User: The target is the serine protease inhibitor ecotin, from Gammaproteobacteria.

Target sequence: MRKALTMTLVTAFSFATAACATAPVPDLNSVANYPVAQEGQSRHVIWLDTQQNEDLLKVEVVPGKQMLTDCNTRSLMGNFTAQDLQGWGYTYYQLGDVSGPISTLMACPDDTKIQAFVPVMGDNFTLPYNSKLPIVIYAPDDVEVRYRIWTGSKALKSAIQQ

Starting minibinder: GLSREEALKEAEEQLEGIQRQLMEVVKKQKEKGKLSPESAKKFLSAMKDLQIDEIERFAKMKRPDLYDEFLELAKRKIKEFSEELKEELKNQ

Predicted complex (target, then binder):
Amino acid sequence: MRKALTMTLVTAFSFATAACATAPVPDLNSVANYPVAQEGQSRHVIWLDTQQNEDLLKVEVVPGKQMLTDCNTRSLMGNFTAQDLQGWGYTYYQLGDVSGPISTLMACPDDTKIQAFVPVMGDNFTLPYNSKLPIVIYAPDDVEVRYRIWTGSKALKSAIQQ
Amino acid sequence: GLSREEALKEAEEQLEGIQRQLMEVVKKQKEKGKLSPESAKKFLSAMKDLQIDEIERFAKMKRPDLYDEFLELAKRKIKEFSEELKEELKNQ
Repeated sequence: MRKALTMTLVTAFSFATAACATAPVPDLNSVANYPVAQEGQSRHVIWLDTQQNEDLLKVEVVPGKQMLTDCNTRSLMGNFTAQDLQGWGYTYYQLGDVSGPISTLMACPDDTKIQAFVPVMGDNFTLPYNSKLPIVIYAPDDVEVRYRIWTGSKALKSAIQQ
Repeated sequence: GLSREEALKEAEEQLEGIQRQLMEVVKKQKEKGKLSPESAKKFLSAMKDLQIDEIERFAKMKRPDLYDEFLELAKRKIKEFSEELKEELKNQ
């Protein structure tokens, strides 16, 4: 549907001449009838590898934009919400109201500038790790969606009473 | 180097600059009908994070010995911003 995203889905069926290093990517439509992205949005899909002890893993979704930066910290603002996929009980996510950037204002020690990934701030981007379901995110076309995996310790420690 | 009074004044100006940037975003979201108690909490959280990051960087660069005074200044600015947010929420 979007230009680059449909190319990825096509490669999921190309077994005949493909290098052995690439597994087919599932088709999102085979999972459920996720809505098409609205005008000005793109649909992003994260497929998670099966892991042992997935209950100790979390997925942090990190939306953002490539921007020219300096030594100051820059962040975007946005509204990340969970949505219920009607009739399926699955969850998908919307990122809206992207604004900013907001920046610290210290004088930098030199004039160096670099192109860097400026993330959207938020406290509700950490999701359960479940390799059986994709994470589906709708975001404005100029937003890139990245993610990282968090690993929890297996052992629990006791808090002290005071 | 900077005197204590000069450092506190410069820190306050930087913290006010961050406050103005964020309030501009708040007012823009209000114009779109998107300011709610829930989004205001997110703006307040952002204000806290940015103010703390600024004073940590400023103290490290200029006067590390004054960190606690910069922190008290940041707390005052955060409180001012919280009151500004409440006013914006009331003025539909």

Model: Every structure and binding outcome here is a computed prediction, not a measurement.

User: What does K42Q do in the binder's second helix?

Model: Lys42 starts out hydrogen-bonded to the target's Asn79. With glutamine, the prediction is about the same, so the starting design stays. Gln42 only brushes ecotin around Asn79, which suggests that the original hydrogen bond contributes little.

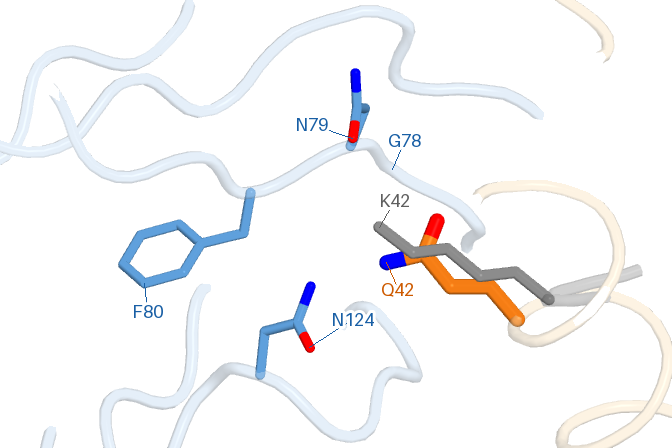
K42Q near ecotin's Gly78, Asn79, Phe80 and Asn124, with the old side chain gray, the new one orange and target residues blue. Throughout, dashed lines are the polar contacts of just the one model drawn; the text follows the consensus of the predictions, so the two can differ.

User: What about E54Q, farther along that helix?

Model: Glu54 lies against ecotin's Thr104 and Leu105 and hydrogen-bonds to the Leu105 backbone. The modelled interaction gets much stronger, making this the best design so far, and the edit is carried forward. Gln54 keeps those contacts and adds the target's Met106. Elsewhere, binder Val25 meets target Met77 and binder Gln29 bonds to target Ser99, though the binder's Lys42 and Arg57 lose hydrogen bonds to ecotin's Asn79 and Thr73. A neutral amide is probably easier to bury beside this greasy loop than a charged carboxylate.

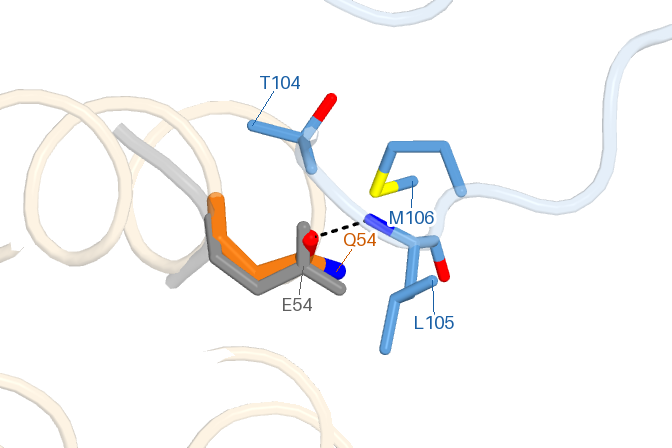
E54Q beside the target's Thr104, Leu105 and Met106.

User: How does L22V fare in the first helix?

Model: Leu22 touches ecotin's Met77 and Ile102. The design comes out level with the best design so far, and leucine stays. Val22 still reaches Ile102 but loses Met77, so a smaller hydrophobic side chain seems adequate here.

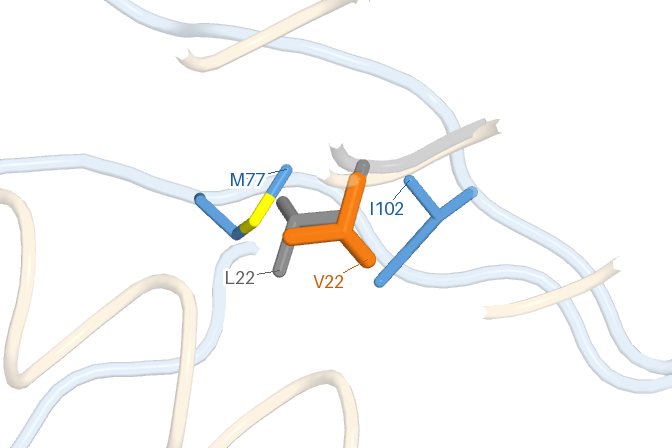
L22V with ecotin's Met77 and Ile102.

User: What happens with Q54N?

Model: Gln54 rests along the target's Thr104, Leu105 and Met106, bonding to the Leu105 backbone. This edit is expected to hurt. Asn54 keeps the hydrogen bond and the Thr104 contact but no longer nestles against Leu105 or Met106. Both side chains are neutral amides, so glutamine's extra methylene probably supplies the reach to lie along the loop.

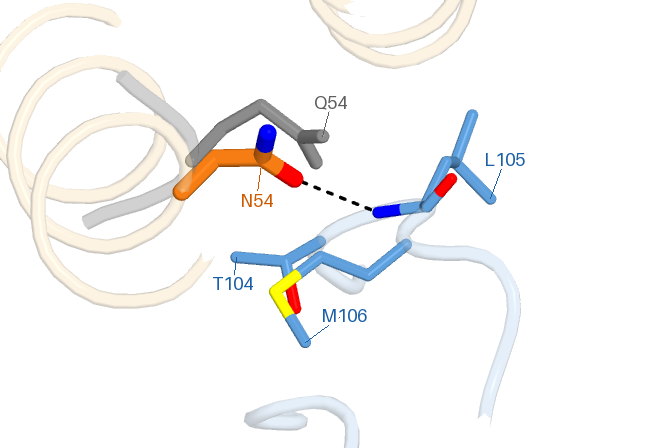
Q54N next to target residues Thr104, Leu105 and Met106.

User: And L50F, in the middle of the second helix?

Model: Leu50 sits among ecotin's Thr73, Ser75, Ile102, Ser103 and Thr104. The design comes out far behind in the prediction. Phe50 keeps Ser75 and Ile102 and gains the target's Met121, but loses the rest, and binder Asp53 gives up its hydrogen bond to target Thr73. The rigid ring likely fits poorly in the space that leucine fills.

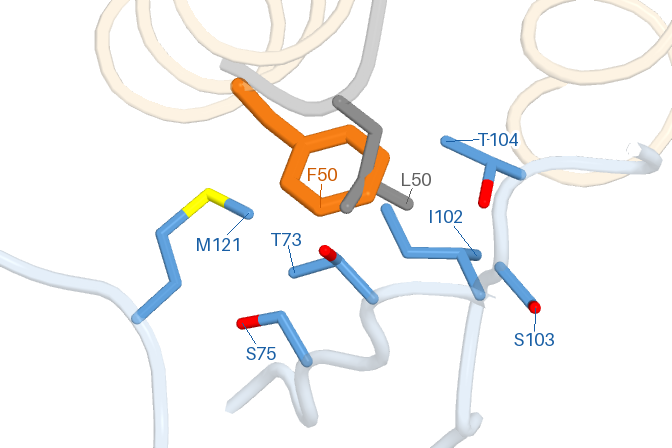
L50F among ecotin's Thr73, Ser75, Ile102, Ser103, Thr104 and Met121.

User: What does the prediction say about F43I?

Model: Phe43, in the second helix, contacts the target's Met77 and Ser99. With isoleucine, the modelled interaction gets weaker. Ile43 only grazes Met77, and the binder's first helix loses contacts at Ile18, Leu22 and Gln29. Isoleucine branches close to the backbone, and that shape may sit awkwardly at this spot.

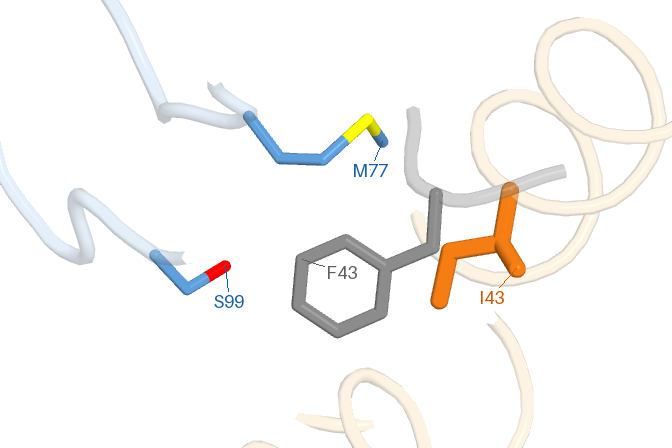
F43I with the target's Met77 and Ser99.

User: How about M47F, a helical turn along?

Model: Met47 makes only glancing contact with ecotin's Ile102. Phenylalanine comes out behind in the prediction. It finds no lasting contact with the target, while binder Ile18 loses target Thr104, and binder Leu22 and Val25 lose target Met77. The ring may crowd the binder's own helices and shift the first one.

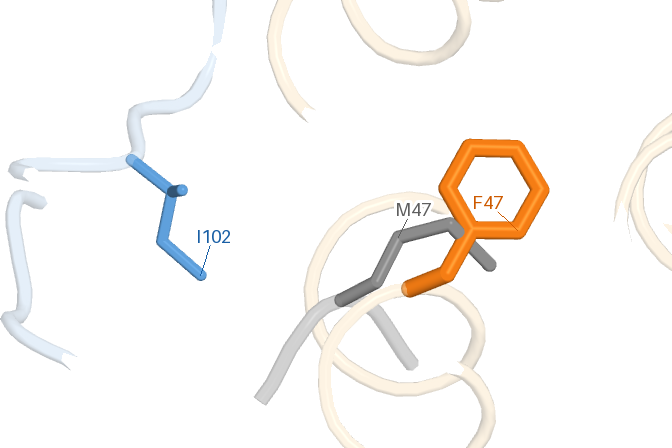
M47F near ecotin's Ile102.

User: What does F43A do?

Model: It removes the ring that lies against the target's Met77 and Ser99. Predicted binding is essentially unchanged, and Phe43 is retained. Ala43 still touches Met77. The ring therefore appears dispensable, and isoleucine's setback more likely reflects its shape than the loss of an aromatic group.

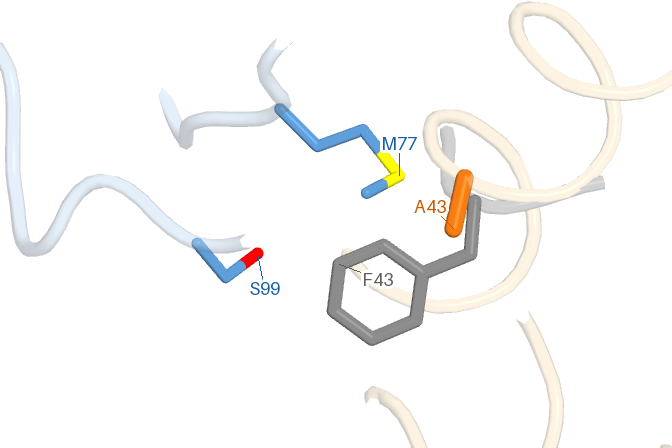
F43A beside target residues Met77 and Ser99.

User: And I18G, in the first helix?

Model: Ile18 leans on ecotin's Thr104 and Leu105. The edit is expected to hurt badly. Gly18 scarcely reaches the target's Ser103 and Leu105, and although binder Gln14 picks up contact with Leu105, binder Asp53 slips off Thr104. Glycine probably costs both hydrophobic cover for the loop and some stability in the helix.

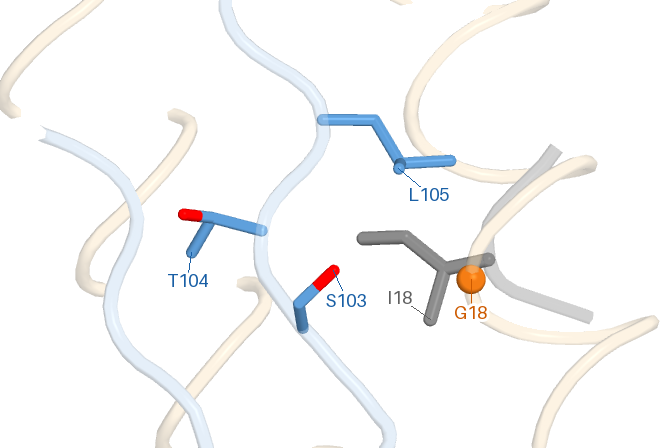
I18G with ecotin's Ser103, Thr104 and Leu105.

User: How does A46F turn out?

Model: Ala46, in the second helix, touches the target's Met77. This design falls behind the best design so far in the prediction. Phe46 reaches ecotin's Ser75, Met77, Ile102 and Met121, but binder Leu50 loses target Thr73 and binder Gln29 loses its bond to target Ser99. The ring seems to gain its own contacts at the expense of the surrounding fit.

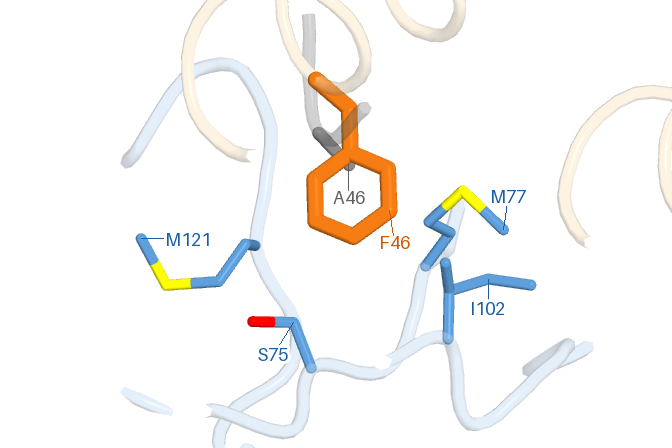
A46F among the target's Ser75, Met77, Ile102 and Met121.

User: What about Q21T?

Model: From the first helix, Gln21 lies against ecotin's Ile102 and hydrogen-bonds to the backbone of its Ser103. The modelled interaction gets much weaker. Thr21 has no consistent target contact, and the binder's Ile18, Leu22 and Val25 lose contacts too. Threonine is probably too short to make the backbone bond, which may help hold this helix in place.

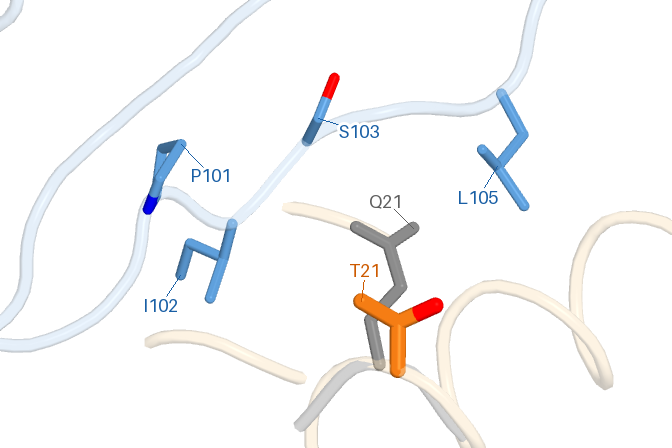
Q21T near ecotin's Pro101, Ile102, Ser103 and Leu105.

User: What happens with L50E?

Model: Leu50 fills the space between the target's Thr73 and Ser75 and its loop from Ile102 to Thr104. Glutamate puts the design far behind in the prediction. No reliable bound arrangement emerges, so there are no new contacts to describe. A likely cause is the cost of burying a negative charge with no positive partner.

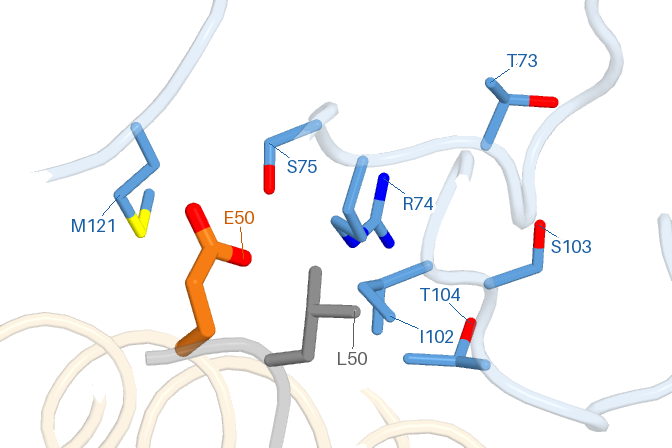
L50E with target residues Thr73, Arg74, Ser75, Ile102, Ser103, Thr104 and Met121.

User: And M47I?

Model: Met47 just skims ecotin's Ile102. The edit is expected to make little difference and is not kept. Ile47 skims the same residue, and binder Gln29 loses its bond to target Ser99 at no evident cost. This position seems to accept an aliphatic side chain of similar size more readily than a ring.

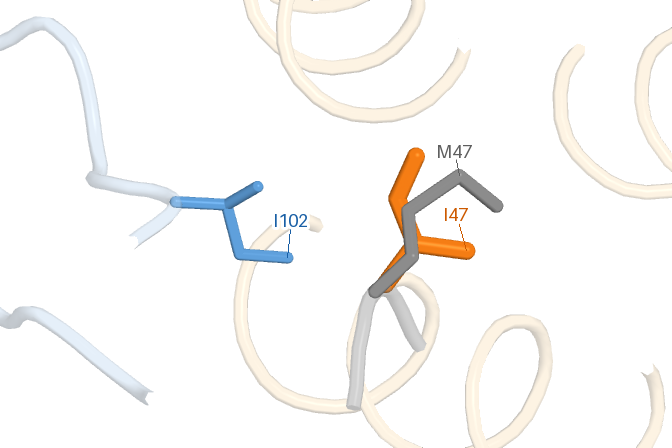
M47I beside the target's Ile102.

User: How does F58W fare, toward the end of the second helix?

Model: Phe58 has only faint contact with ecotin's Met106. The modelled interaction holds about steady, so phenylalanine stays. Trp58 settles more fully against Met106, but that may add little because the binder's Gln54, Arg57 and Met61 already cover it.

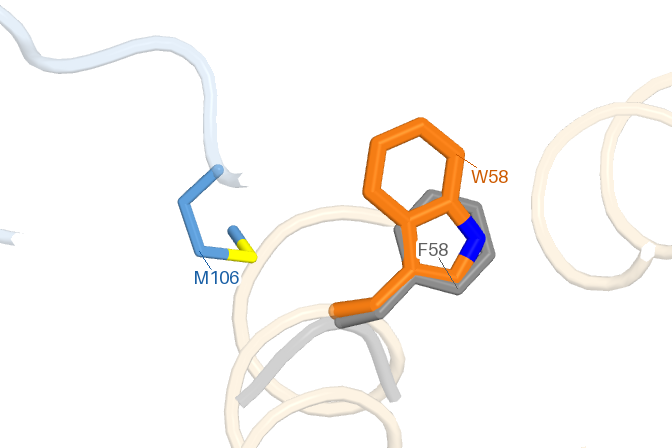
F58W next to ecotin's Met106.

User: What does D49E do?

Model: Asp49, also in the second helix, lightly brushes the target's Met121. The prediction hardly moves, and the edit is left out. The longer Glu49 rests against Met121, while the bond from binder Gln29 to target Ser99 disappears. The position probably lies at the rim, where either acid can keep its charge in water.

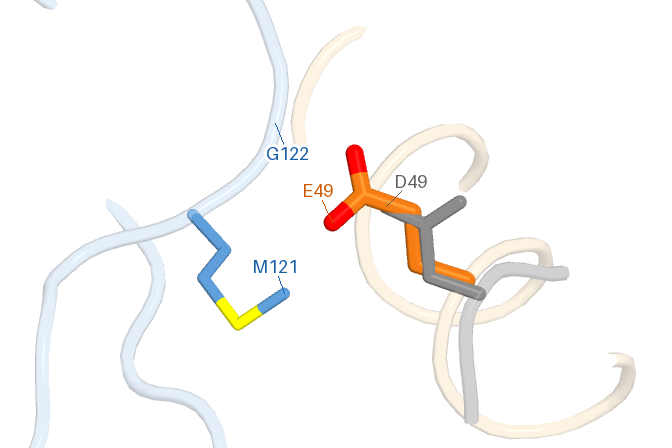
D49E near the target's Met121 and Gly122.

User: How about A46V?

Model: Ala46 contacts just Met77 on ecotin. Valine comes out ahead in the prediction, so E54Q+A46V becomes the best design so far. Val46 touches the target's Met77, Ile102 and Met121, while binder Lys42 regains its hydrogen bond to target Asn79 and reaches target Asp123. Valine appears large enough to fill this hydrophobic patch without the crowding that phenylalanine may cause.

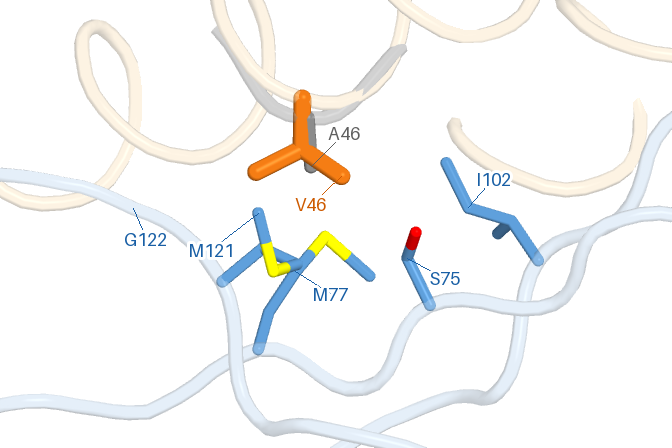
A46V among ecotin's Ser75, Met77, Ile102, Met121 and Gly122.

User: And V25Q, in the first helix?

Model: Val25 sits against the target's Met77. With glutamine, the modelled interaction becomes far weaker, so valine stays. Gln25 and binder Leu22 both move from Met77 to ecotin's Ile102, while binder Val46 loses Ile102 and binder Leu50 loses target Thr73. A longer, polar side chain probably disrupts the hydrophobic cluster that both helices share.

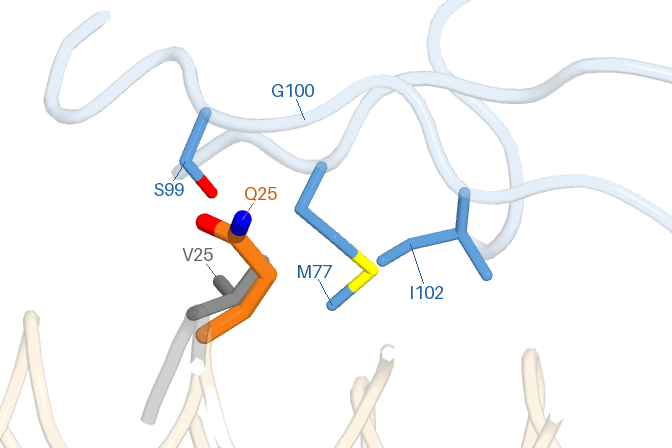
V25Q with target residues Met77, Ser99, Gly100 and Ile102.

User: Which design is best overall?

Model: It is E54Q+A46V, which comes out far ahead of the starting design and has a confidently predicted interface.

Its sequence: GLSREEALKEAEEQLEGIQRQLMEVVKKQKEKGKLSPESAKKFLSVMKDLQIDQIERFAKMKRPDLYDEFLELAKRKIKEFSEELKEELKNQ

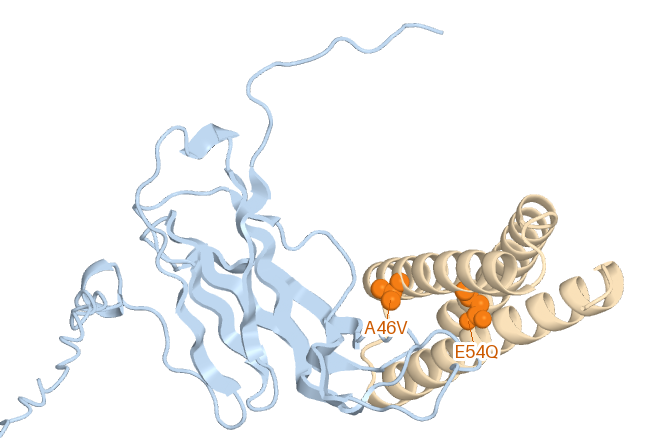
The whole final complex, with ecotin pale blue, the binder pale orange and the side chains changed by E54Q+A46V as orange spheres.

User: What does this target want from a binder?

Model: The predictions favor closely fitted, uncharged side chains along ecotin's loop from Ile102 to Met106. The binder's Gln21 and Gln54 have the length to bond to that loop's backbone while lying against it, with Ile18 and Leu50 supplying hydrophobic contact. Around the target's Met77 and Met121, they favor compact hydrophobic residues, namely binder Val25 and Val46.

Polar contacts surround this core. Binder Lys34 and Lys42 form salt bridges with target Asp97 and Asp123, and binder Asp53 and Arg57 hydrogen-bond to target Thr73 and the Cys71 backbone, though no design isolates the value of these bonds. There is some latitude at binder positions 22, 42, 49 and 58, and alanine serves at 43.

In the binder, the predictions argue against a negative charge at 50 or 54, shorter side chains at 18, 21 or 54, glutamine at 25 and isoleucine at 43. They also disfavor phenylalanine at 46, 47 or 50, even where the ring touches more of the target.